# A nanobody interface with a head-tail adaptor protein

Target, head-tail adaptor protein: MINAEIGSMDKKIHILQYVDKEDEYGLTHQEKVDVIGHSIWARMEPFRGKEYYEQFKDKVQETIKVTIRYRKGLNTNMLIYYQGVLYEIQTISDVYMAHVKLEIMCRRLQRGAEDED

Starting nanobody, numbered sequentially along the chain: QVQLVESGGGSVQAGGSLRLSCAASGNTSSLDAMGWFRQGPGKEREGVASIMLRIEFVYYTDSVKGRFTISQDNAKNTIYLQMNSLKPEDTAMYFCAGATEPPDDFIAPEAYTYWGRGTQVTVSS

The structures were computed rather than measured, and every binding outcome is a prediction drawn from them.

## CDR2 and CDR3 along the target's strands

Round 1 combined F57L and Y59D in CDR2 with F106H in CDR3. The predicted affinity fell far below that of the parent sequence, and no reliable pose emerged. Binder F57 had rested on target L16, K32, V33 and D34, Y59 on target D34, and F106 on target H14 and Y81. Shrinking these side chains, or placing an acid near target D34, could have been responsible.

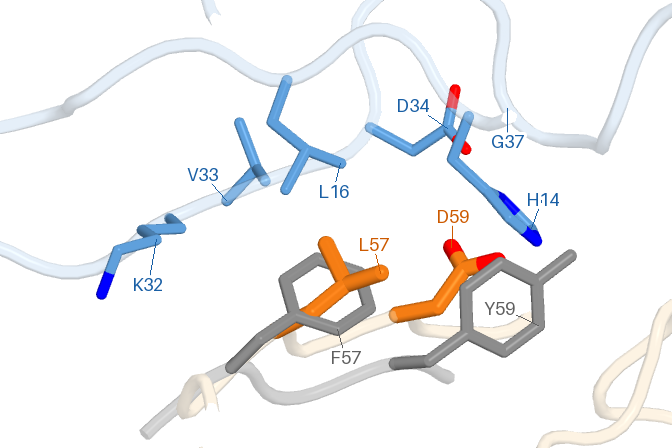
F57L and Y59D near target L16, K32, D34 and G37, with old side chains gray, new ones orange and target residues blue. These views use one predicted model apiece and draw its polar contacts as dashes; only those that persist from model to model count as bonds in the text.

Round 2 tested Y59F, which was predicted to bind about as tightly as the parent sequence. Removing the hydroxyl cost a hydrogen bond to the backbone of target G37, but the ring lay against target D34 and G37. That bond appeared dispensable.

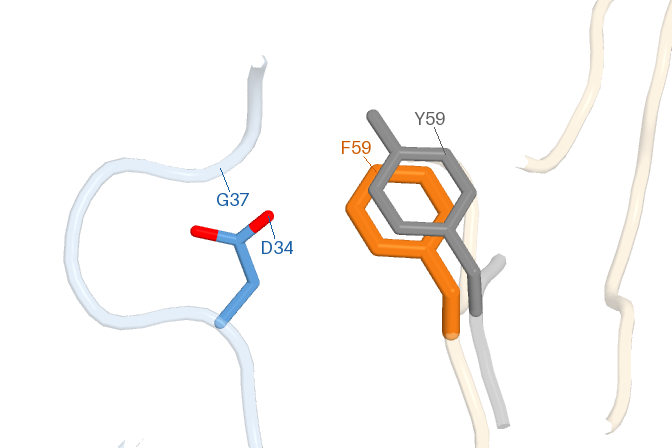
Y59F beside target D34 and G37.

Round 3 joined V58I in CDR2 to P102M and D104S in CDR3. This variant was expected to bind far less tightly and could not be placed with confidence. Binder V58 had only grazed target K32, P102 had leaned on target loop residues Q83 and G84, and the D104 backbone had hydrogen-bonded to target H14. Losing proline's rigidity was one possible cause.

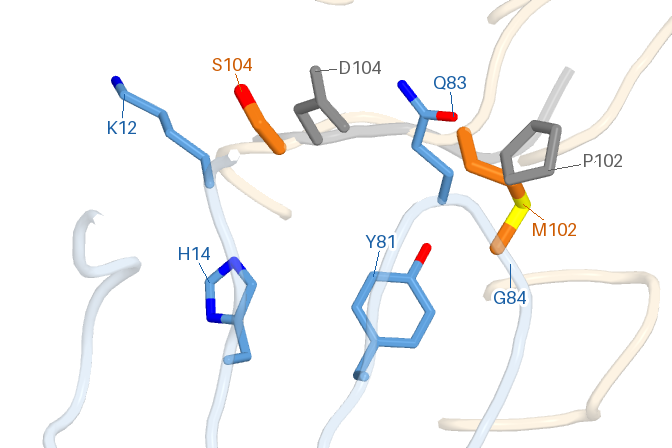
P102M and D104S near target H14, Q83 and G84.

Round 4 introduced V58T, with essentially no change in computed binding. Threonine resembles valine in shape, and both merely brushed target K32, so the added hydroxyl apparently had little to gain or disturb.

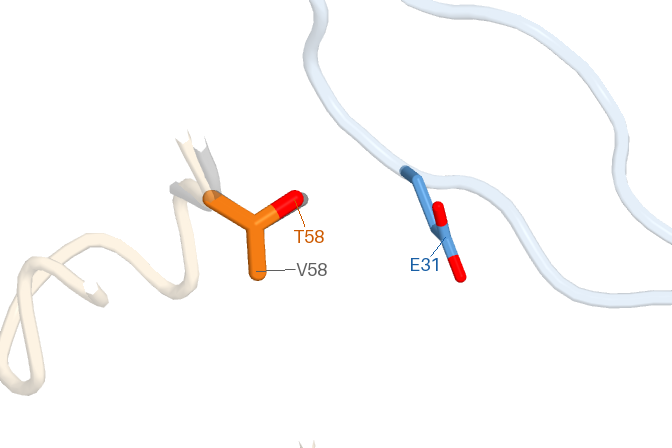
V58T beside target E31.

Round 5 made I55L and V58P in CDR2, together with F106L. The modelled affinity trailed that of the parent sequence by a wide margin, with no dependable pose. Binder I55 had nestled against target Y81 and L86 and hydrogen-bonded through its backbone to K32. Proline at nearby position 58 may have distorted this stretch, although the loss of the F106 ring was also a candidate.

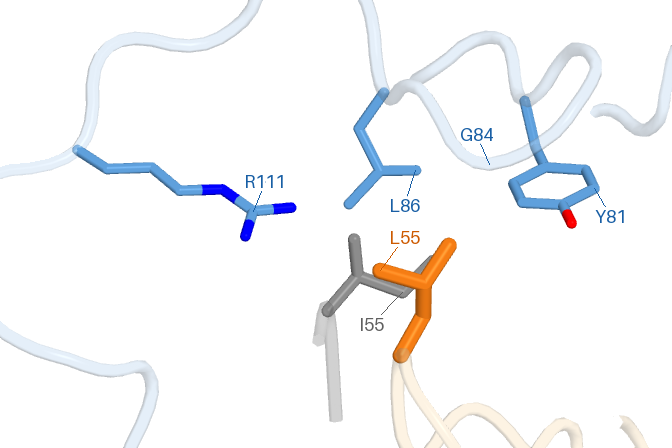
I55L near target Y81, G84 and L86.

Round 6 tried Y59H, for which predicted binding matched the parent sequence. Histidine lost the hydrogen bond to target G37 and only skimmed target D34, G37 and H38. Binder D104 also lost its bond to target H14. Possibly in compensation, binder E56 formed a backbone-to-backbone hydrogen bond with target K32, and F57 reached target H14 and Y81.

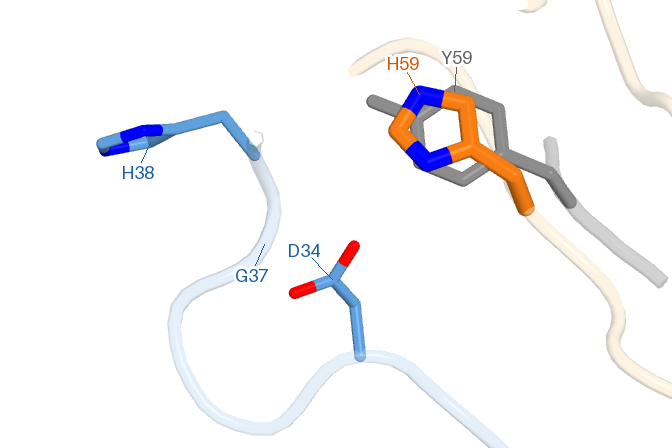
Y59H beside target D34, G37 and H38.

Round 7 made the CDR3 edit P103D. Taken alone, it was expected to bind about as well as the parent sequence. The backbone hydrogen bond to target Y81 faded to a light touch, and binder F106 left Y81. Binder M52 settled against that tyrosine, while E56 and F57 gained the contacts with target K32 and H14 seen in round 6, perhaps offsetting the losses.

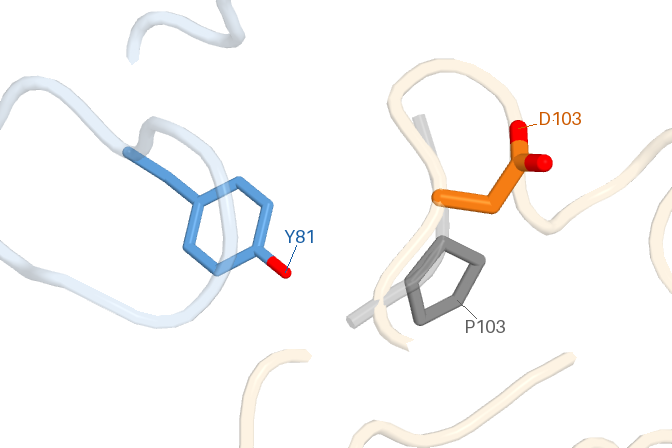
P103D beside target Y81.

Round 8 brought together F57S, Y59G and P103E. The outcome was a steep decline in predicted binding, without a credible pose. Serine and glycine could hardly cover the surface from target L16 to G37 as the two rings had. Since an acid at binder position 103 had been tolerated, the CDR2 edits seemed the likelier cause.

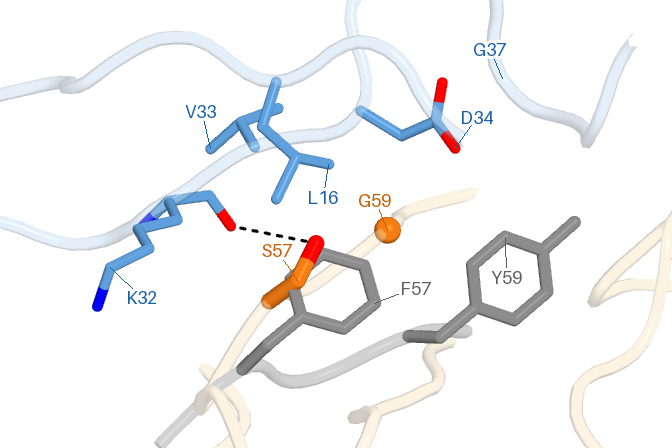
F57S and Y59G near target L16, K32, V33, D34 and G37.

## The edges of target K32 and H14

Round 9 paired M52I and E56D in CDR2. Their predicted affinity exceeded that of the parent sequence, and both were carried forward. Position 52 still only grazed target Y81, but the backbones of binder D56 and V58 now hydrogen-bonded to that of target K32, much as neighboring strands pair. Binder F57 gained target H14 and Y81, while P103 and D104 lost their hydrogen bonds. The bond from position 56 had appeared before without benefit, so the fuller pairing may have mattered, though neither edit could be credited separately.

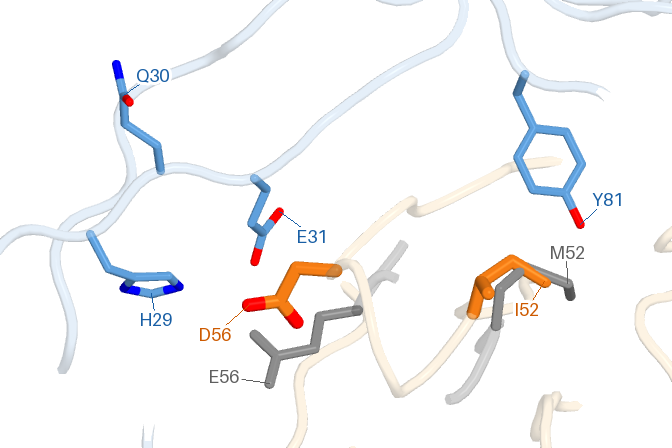
E56D and M52I near target Q30, E31 and Y81.

Round 10 changed CDR3 through P103I, D104T and T113G. The variant was predicted to bind more tightly and became the parent sequence. Where binder D104 had only brushed target Q83, T104 lay against target K12 and restored the backbone hydrogen bond to H14. Binder I103 lightly touched target Y81, F106 lost that contact, and position 113 had no lasting contact before or after. Threonine's branched side chain plausibly helped seat the loop, but was not tested alone.

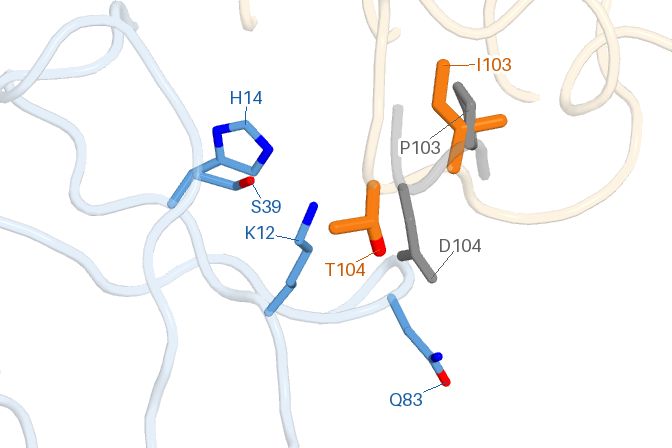
D104T and P103I near target K12, H14 and Q83.

## Around target Y81 and L86

Round 11 applied R54F, I55L and V58F to CDR2. Together they were expected to bind less tightly than the parent sequence. Binder R54 had formed a salt bridge with target E114, a hydrogen bond to the G84 backbone and a contact with D115. Phenylalanine, uncharged and unable to donate such bonds, merely grazed target R111. Positions 55 and 58 kept their contacts and a few were gained elsewhere, making the lost arginine a reasonable suspect.

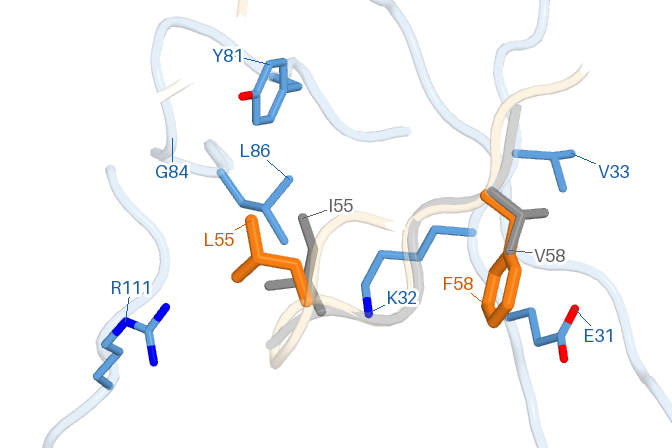
I55L and V58F near target E31, K32, Y81 and L86.

Round 12 combined F57L and F106G. Computed binding dropped sharply, and no trustworthy pose was found. Binder F57 had by then spanned target H14, L16, K32, V33, D34 and Y81, a broad surface that leucine would probably cover poorly. Glycine removed the ring resting on target H14 and may also have loosened CDR3.

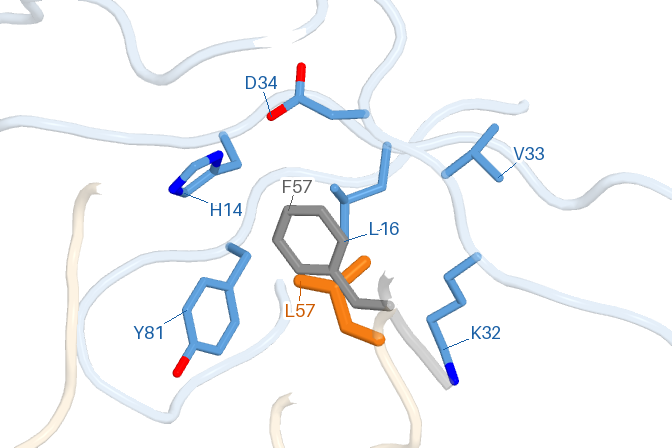
F57L near target H14, L16, K32, D34 and Y81.

Round 13 isolated I55L. Its predicted affinity roughly equaled that of the parent sequence, which kept isoleucine. Leucine preserved both the backbone bond to target K32 and the nonpolar contact with Y81 and L86. Binder Y59 and I103 gained hydrogen bonds without evident benefit, and F57 left target V33. The declines in rounds 5 and 11 therefore probably came from the accompanying edits.

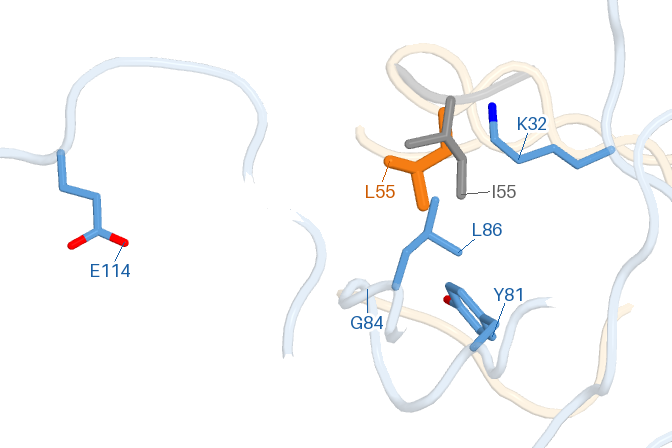
I55L beside target K32, Y81 and L86.

Round 14 introduced D56P, F57W and T104V. The variant was modelled as binding far more loosely, with no convincing pose. Proline lacks an amide hydrogen and could have disrupted the pairing of binder position 56 with target K32. Tryptophan may have crowded the F57 site, and valine removed the hydroxyl of T104 near target K12 and H14. These effects could not be separated.

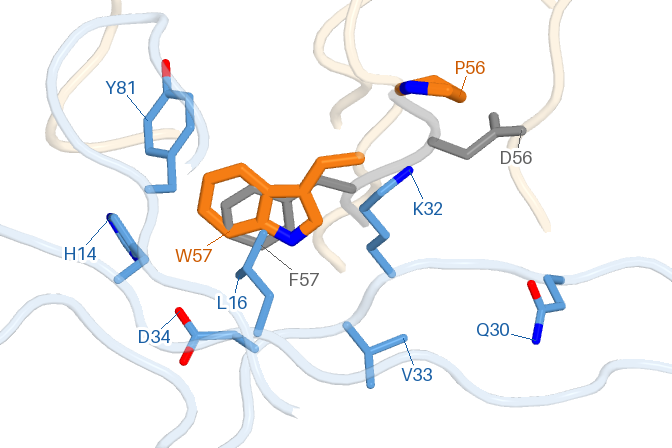
F57W and D56P near target H14, L16, K32 and Y81.

Round 15 made I55V, D56G and I103A. This variant was expected to bind much less tightly than the parent sequence. Binder V55 retained target K32 and L86 but no longer reached Y81, G56 lost the backbone pairing with K32, and R54 lost its bond to target G84. A103, like isoleucine, only brushed target Y81. Shorter side chains and added flexibility probably weakened the hold of CDR2.

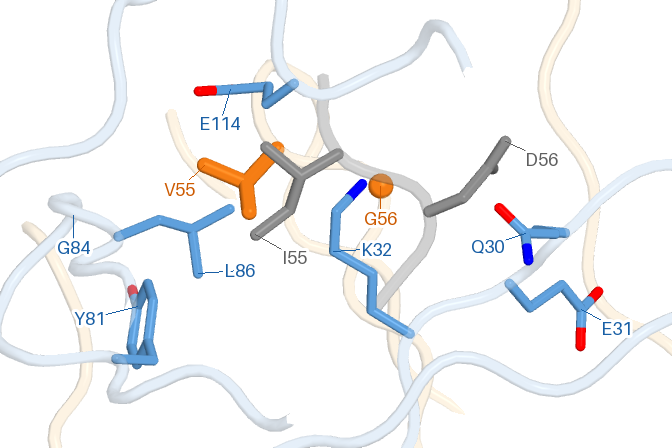
I55V and D56G near target K32, Y81 and L86.

## Target H14 and its neighbors

Round 16 made the single CDR3 edit F106P. Predicted binding improved, and the proline joined the parent sequence. It rested on target H14 as phenylalanine had. Binder Y59 gained contact with target H14 and D34 and a hydrogen bond to G37, while F57 lost target V33 and P102 lost target G84. The compact, rigid ring may have steadied CDR3 and left room for Y59.

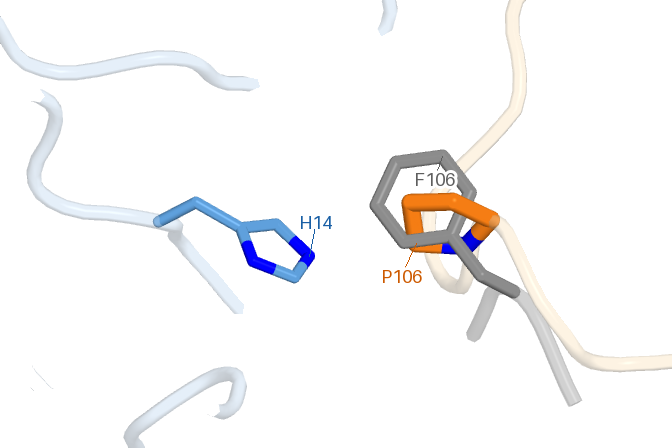
F106P beside target H14.

Round 17 paired I52L with I55D. The computed affinity lay far below that of the parent sequence, and the pose was uncertain. Binder I52 had made only slight contact with target Y81, whereas I55 had sat against Y81 and L86. Burying a charged aspartate on that nonpolar patch was the more plausible cost.

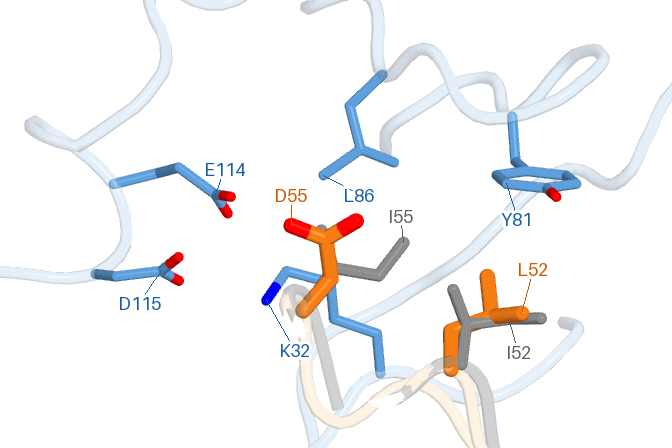
I55D and I52L, laid onto the earlier design's pose, near target K32, Y81 and L86.

Round 18 combined V58F, Y59R and T104S. The variant was predicted to bind more loosely and was not kept. Binder R59 formed a salt bridge with target D34 and retained the G37 hydrogen bond, but gave up the tyrosine's packing, including that on target H14 and H38. S104 kept its backbone bond but lost target K12, and P106 left target H14. F58 preserved valine's contacts. The new charge pair apparently did not repay the lost packing.

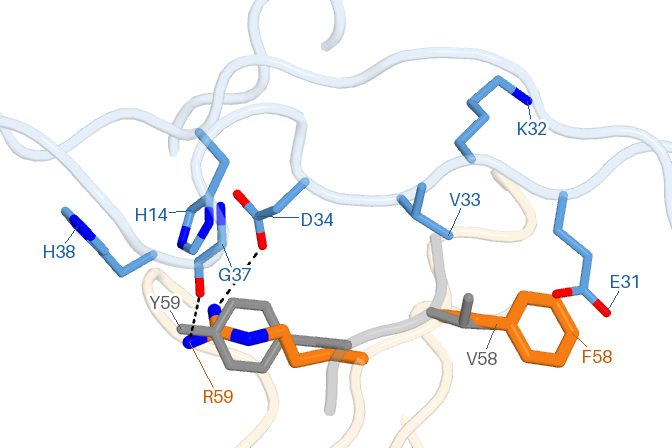
Y59R and V58F near target H14, E31, K32, D34 and H38.

## The interface as a whole

The best design came from round 16 and carried M52I, E56D, P103I, D104T, F106P and T113G. It was predicted to bind far better than the starting nanobody, with moderate confidence in the modelled interface.

Final sequence: QVQLVESGGGSVQAGGSLRLSCAASGNTSSLDAMGWFRQGPGKEREGVASIILRIDFVYYTDSVKGRFTISQDNAKNTIYLQMNSLKPEDTAMYFCAGATEPITDPIAPEAYGYWGRGTQVTVSS

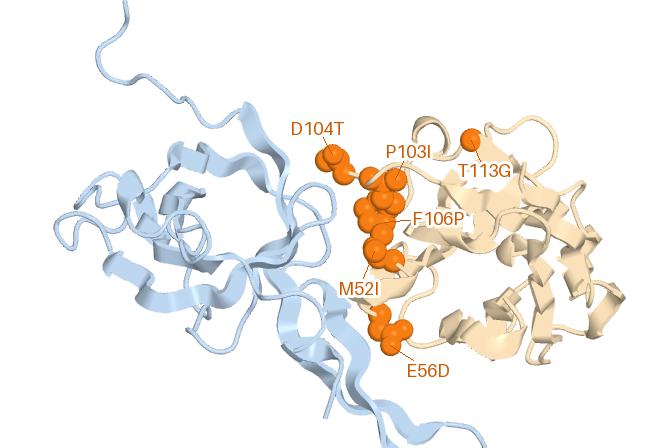
The final complex, with the target pale blue, the binder pale orange and side chains that differ from the start shown as orange spheres.

The predictions favored a CDR2 whose backbone, at positions 55, 56 and 58, hydrogen-bonded to target K32. Binder position 55 suited isoleucine or leucine against target Y81 and L86. Position 57 seemed best left as phenylalanine across target H14, L16, K32 and Y81, although it was never changed alone. Position 59 accepted tyrosine, phenylalanine or histidine beside target D34 and G37, and position 58 accepted valine or threonine.

In CDR3, the favored arrangement placed P102 on target Q83, the I103 backbone at target Y81, T104 against target K12 and H14, and P106 on H14. Only the proline at 106 showed its predicted benefit in isolation.

The choices to avoid, all inferred from combined edits, were proline or glycine at binder position 56, proline or phenylalanine at 58, a smaller or charged residue at 55, and the loss of R54 or of the rings at 57 and 59. Overall, the models favored backbone pairing and close packing along the target's strands.